# Designing a minibinder for anhydro-N-acetylmuramic acid kinase

The target is bacterial anhydro-N-acetylmuramic acid kinase.

Target sequence: MKLETVRLQLIPLNEAHLTDLKEILKDPEIMYAYPHPLSNEEVNEWYRRQQTRYRNDGLGLEAVILKETGEMIGQAGLTMQIANGQSVLEVGYLFKKQYWHQGYATEIAQALVQYAFHELKAKKVHAIINDNNPASQRVAKRLGMQRIQSFTFNDMPHGLWQITKSGK

Starting binder sequence: GRVRYGGGTISERDLREILREAEMALEEAIREYREGELDPEEFRAAVRFIFEEFDFQVRQGFMWHWN

All structures and outcomes here are a model's predictions, untested in the laboratory.

## 1. F62Y

The binder substitution F62Y leaves predicted binding essentially unchanged. In the binder's C-terminal loop, phenylalanine rests against target H36, whereas tyrosine lies against target N154. Binder W66 also loses contact with target W46 and L61. The loop seems to rearrange without benefit, and the starting sequence remains the working design.

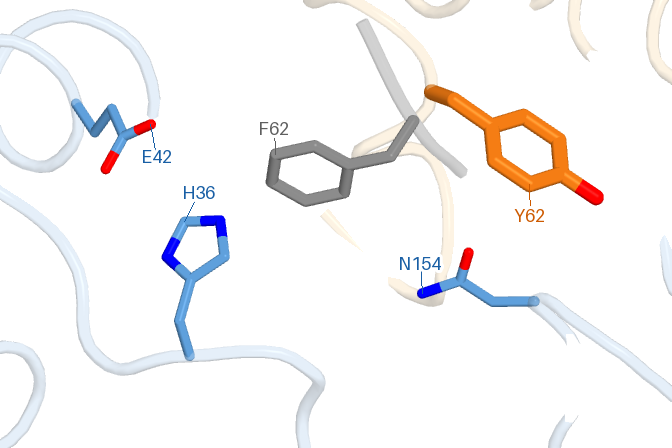
F62Y, with the old side chain in gray, the new one in orange, and target H36, E42 and N154 in blue. These views use one predicted model apiece and draw its polar contacts as dashes; the discussion ignores those that don't recur across predictions.

## 2. Q60M

Q60M brings a large predicted gain. On binder helix 2, glutamine only grazes target E42 and E45, while methionine packs against both and reaches L38. Binder E52 also gains a salt bridge to target R49, and binder W64 meets target W46. Methionine probably suits the nonpolar surface formed by the leucine and the glutamates' carbon stems. This candidate becomes the working design.

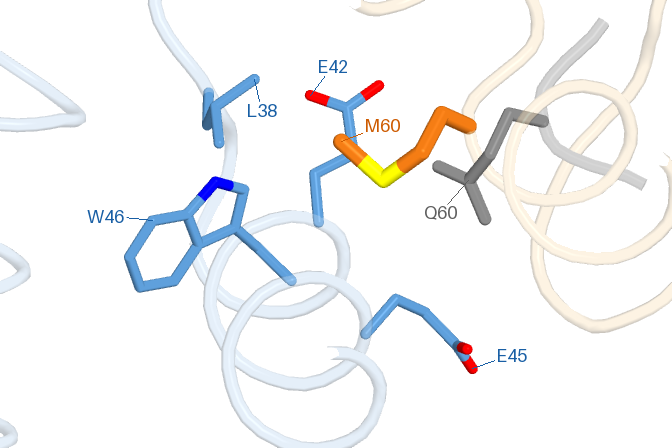
Q60M with target L38, E42, E45 and W46.

## 3. G7Q and A25M

With G7Q and A25M, predicted affinity decreases sharply. Binder position 7, in a loop, goes from no stable contact to brushing target E41 and E45. On helix 1, binder A25 sits against target I82 and shares a backbone hydrogen bond with target G85. Methionine touches target I82, G85 and S87 but loses that bond, and binder E21 lets go of target N84. Extra bulk may disturb this close fit, although the substitutions are not tested separately. Neither is kept.

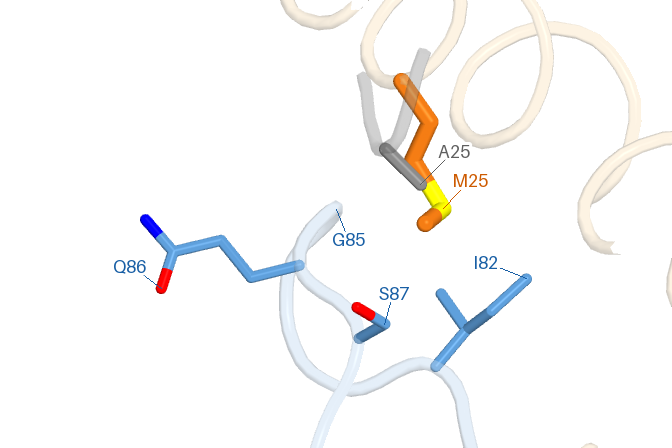
A25M with target I82, G85, Q86 and S87.

## 4. F56W

The F56W candidate underperforms the working design in silico. Either ring, projecting from binder helix 2, lies against target E45, W46 and R49, so the contacts do not explain the loss. Phenylalanine stays.

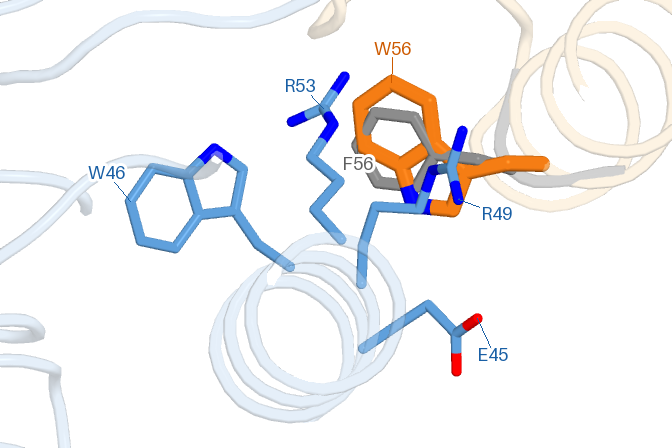
F56W beside target E45, W46, R49 and R53.

## 5. E53K and N67H

Combining E53K with N67H makes the design far less likely to bind, by the model. Binder E53, on helix 2, forms salt bridges with target R49 and R53 and touches I82, while the binder's terminal N67 only skims target Y34, E90 and L94. The candidate cannot be placed reliably, so its contacts are unknown. Repulsion between lysine and the arginines is plausible, but histidine may contribute too. Both substitutions are dropped.

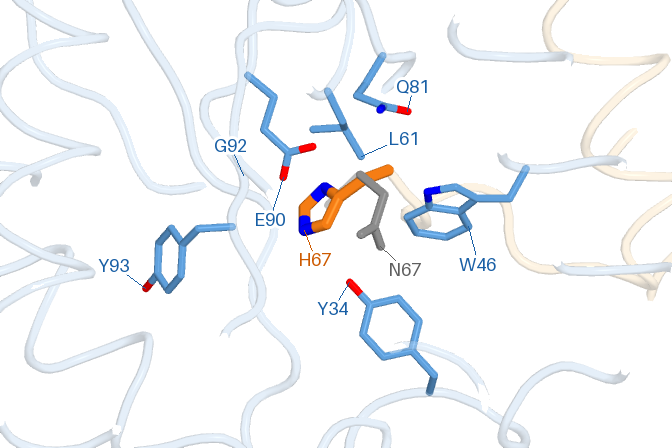
N67H with target residues including Y34, E90, G92 and Y93.

## 6. F62K and W66S

F62K and W66S together improve predicted binding. In the binder's terminal loop, F62 contacts target P35, H36 and L38, whereas lysine contacts P35 and N154. Binder W64 now picks up target P35 and H36.

Binder W66 leans on target Y34 and L94. Serine instead touches target L61, hydrogen-bonds to E90, and uses its backbone to bond with Y34, E90 and Y93. A small polar residue may let the loop settle closer, though the credit belongs to the pair. Both enter the working design.

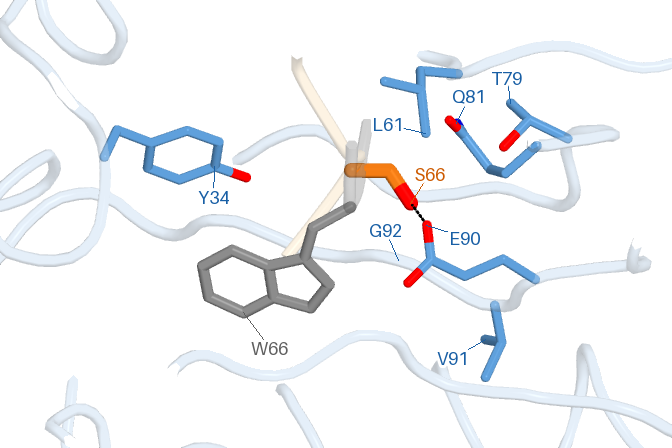
W66S with target residues including Y34, L61 and E90.

## 7. E53W and N67Q

Pairing E53W with N67Q has little effect on predicted affinity. Binder position 53 gives up its salt bridges to target R49 and R53, keeps I82 and adds Q81. Binder position 67 loses its hydrogen bond to target E90, retains those to Y34 and V91, and settles against G92, Y93 and I128. New packing may offset the lost polar contacts. The working design stays as it is.

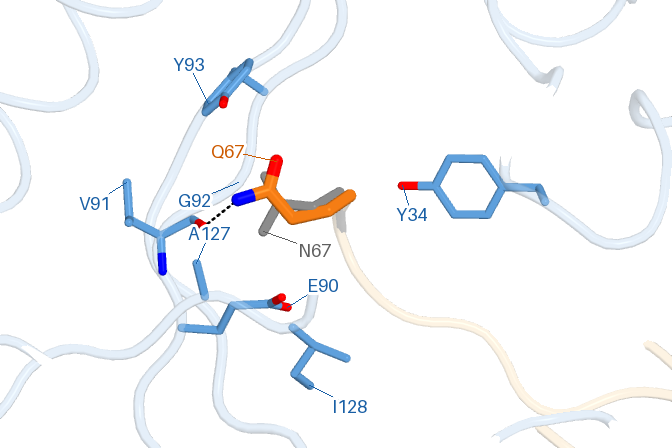
N67Q with target residues including Y34, E90, V91, Y93 and I128.

## 8. F49I and E52D

F49I with E52D gives a predicted loss. Both lie on binder helix 2. F49 spans target M80, Q81 and I82, but isoleucine reaches only M80. Binder E52 forms a salt bridge with target R49 and a hydrogen bond with N56, while aspartate hardly reaches either. Both replacements may be too short, and a new salt bridge from binder R48 to target D57 does not compensate. Neither is carried forward.

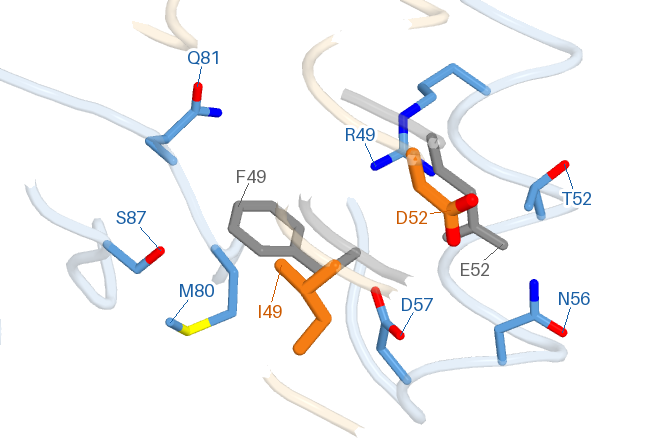
F49I and E52D with target residues including R49, N56, M80 and Q81.

## 9. M60R and M63L

After M60R and M63L, predicted binding is greatly reduced. Arginine at binder position 60 forms a salt bridge with target E45 but abandons L38 and E42. In the loop, binder M63 rests on target F153 and bonds through its backbone to N154, whereas leucine keeps only a faint contact with N154. Lost packing at either site could outweigh the new charge pair. Both methionines stay.

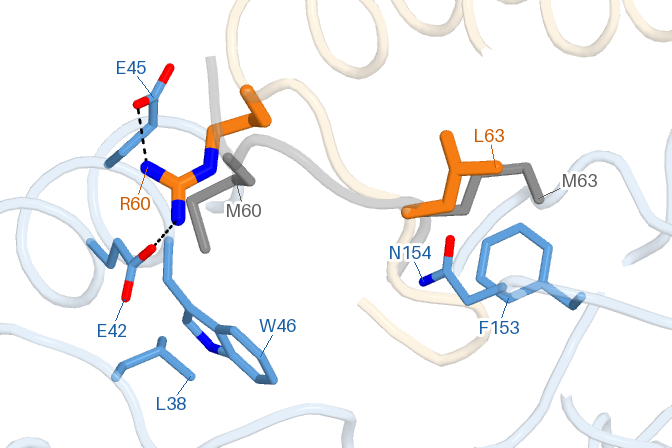
M60R and M63L with target L38, E42, E45, W46, F153 and N154.

## 10. E21Q

E21Q performs about as well as the working design in silico. On binder helix 1, glutamate and glutamine each lie against target N84 and hydrogen-bond to the backbone of N84 and G85. The negative charge therefore appears dispensable. This candidate is not adopted.

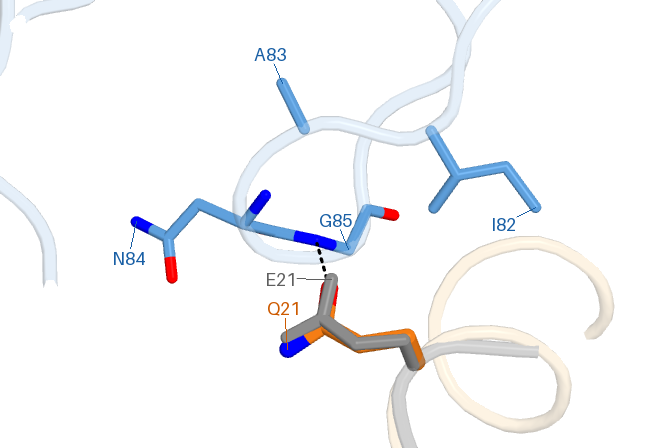
E21Q beside target I82, A83, N84 and G85.

## 11. A25Q and K62F

A25Q and K62F produce a large predicted loss. The model finds no dependable arrangement, so it cannot show what becomes of binder A25's fit against target I82 and G85, or binder K62's contacts with target P35 and N154. Earlier working designs accommodate F62, which makes crowding at position 25 the likelier cause, though their loop also differs at position 66. Both substitutions are discarded.

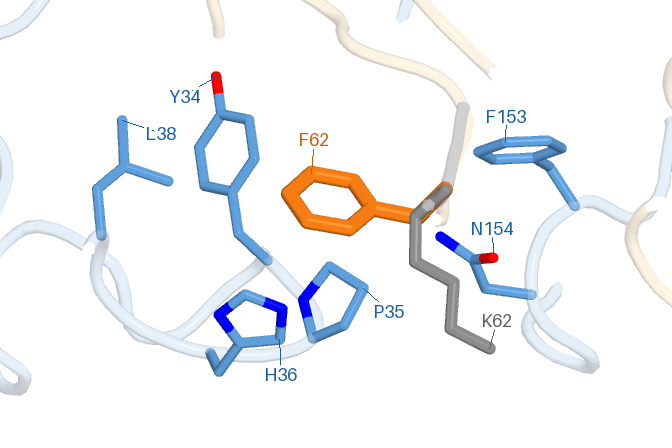
K62F with target residues including P35, H36, L38 and N154.

## 12. G8Y

With G8Y, the design is about as likely to bind as before, by the model. Glycine on binder strand 2 has no lasting target contact, while tyrosine hydrogen-bonds to target E45. Binder R48 also gains a salt bridge to target D57. Such polar contacts may do little more than replace interactions with water. The working design keeps glycine.

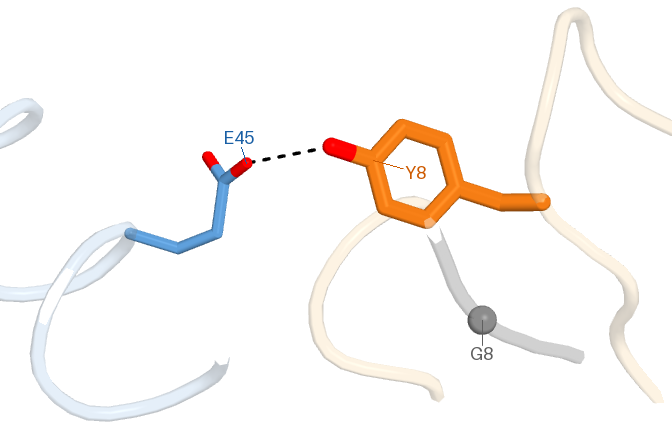
G8Y beside target E45.

## 13. G8Y and F49Q

When G8Y is combined with F49Q, predicted affinity decreases steeply, and the binder's placement becomes too uncertain to assign contacts. Because G8Y alone is neutral, F49Q is the probable cause. A flexible, polar glutamine is presumably a poor substitute for the ring covering target M80, Q81 and I82. Neither substitution is kept.

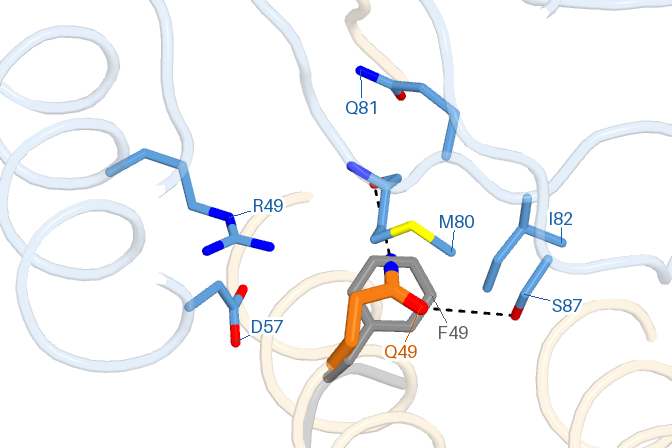
F49Q with target residues including M80, Q81 and I82.

## 14. E21Q and A46R

The candidate carrying E21Q and A46R outperforms the working design in silico. Binder Q21 still touches target N84 and bonds to the G85 backbone, though the bond to N84 is gone. On helix 2, binder A46 has no consistent partner, but arginine reaches target S87. Binder E28 also gains contact with target Q86 and a hydrogen bond to the S87 backbone.

Since E21Q alone changes little, A46R probably drives the gain by extending the interface, perhaps with help from Q21. Both join the working design.

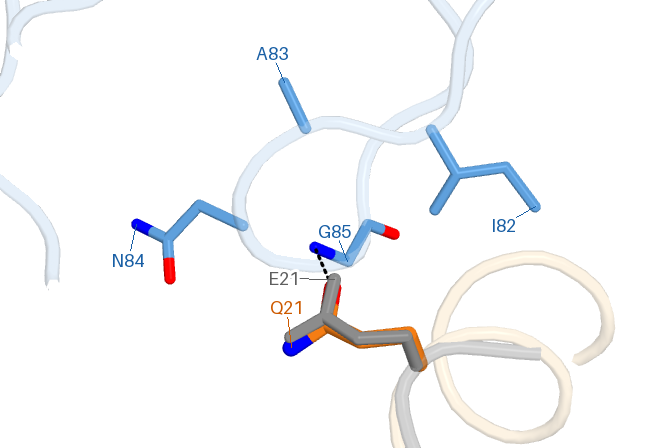
E21Q with target I82, A83, N84 and G85.

## 15. W64D and H65S

W64D plus H65S reduces predicted binding. In the terminal loop, binder W64 nestles among target Y34, P35, H36, L38 and W46. Binder H65 touches target I128 and F153 and bonds through its backbone to Y34. Neither replacement holds a stable contact, and binder M63 loses its grip on target F153 and N154. One or both rings probably anchor the loop, and both are retained.

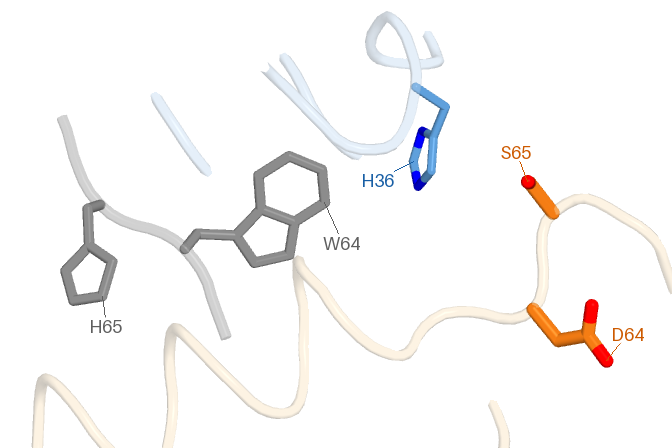
W64D and H65S near target H36, with the old binder superimposed on the new pose.

## 16. E53W and N67Q

Applied to the current working design, E53W and N67Q leave predicted binding roughly unchanged. Tryptophan again trades salt bridges with target R49 and R53 for packing across Q81 and I82. Glutamine keeps the bond to target Y34, replaces those to E90 and V91 with one to S136, and touches Y93 and I128. The exchanges seem to balance, and the pair is not adopted.

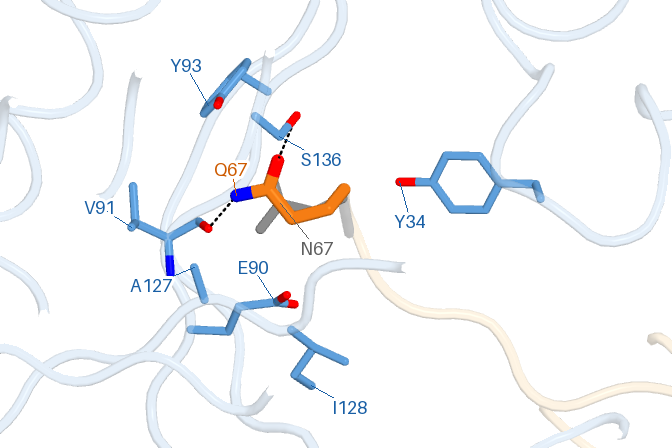
N67Q with target residues including Y34, Y93, I128 and S136.

## 17. A25L and R48V

A25L and R48V make the candidate much less likely to bind, by the model. Leucine at binder position 25 touches target I82 and Q86 but loses alanine's backbone bond to G85. Binder Q21 and M24 also lose their packing against target N84 and G85, respectively, again suggesting crowding. On helix 2, binder R48 lies against target N56 and bonds to its backbone, while valine scarcely reaches it. Either substitution could be responsible, and neither is kept.

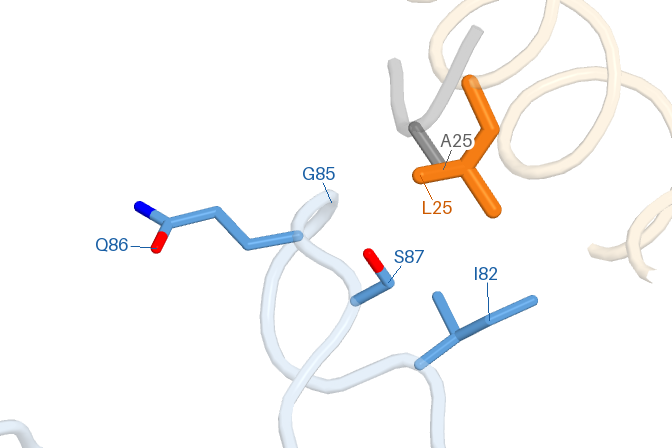
A25L with target I82, G85, Q86 and S87.

## What the target wants from a binder

The best design is candidate 14, which carries E21Q, A46R, Q60M, F62K and W66S and shows a large predicted gain over the start.

Final binder sequence: GRVRYGGGTISERDLREILRQAEMALEEAIREYREGELDPEEFRARVRFIFEEFDFQVRMGKMWHSN

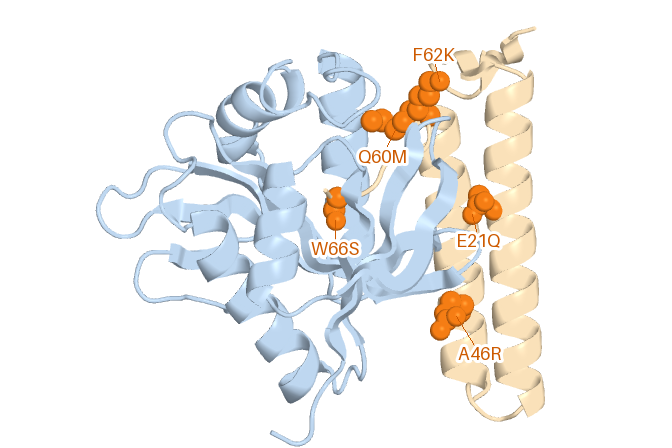
The final complex, with the target in pale blue, the binder in pale orange and side chains that differ from the start as orange spheres.

On binder helix 2, the predictions favor nonpolar side chains of suitable shape: methionine at 60 against target L38, E42 and E45, phenylalanine at 49 across target M80 to I82, and phenylalanine over tryptophan at 56. Arginine at 46 appears useful for reaching target S87. Binder E52 and E53 complement the target's arginines, although tryptophan at 53 is tolerated alongside N67Q.

On binder helix 1, they favor a small residue at 25, where alanine allows a backbone bond to target G85. Every candidate with a larger residue there fares far worse, though each carries a second substitution. Position 21 accepts glutamate or glutamine.

In the binder's terminal loop, they favor packing by M63, W64 and H65, together with the pairing of K62 and a small, hydrogen-bonding S66.

The predictions argue against losing the ring at binder position 49. With less certainty, because the evidence comes from paired substitutions, they also disfavor positive charge at 53 or 60, shorter side chains at 48 or 52, and small polar residues at 64 and 65. An added hydrogen bond or salt bridge does not by itself ensure a predicted gain.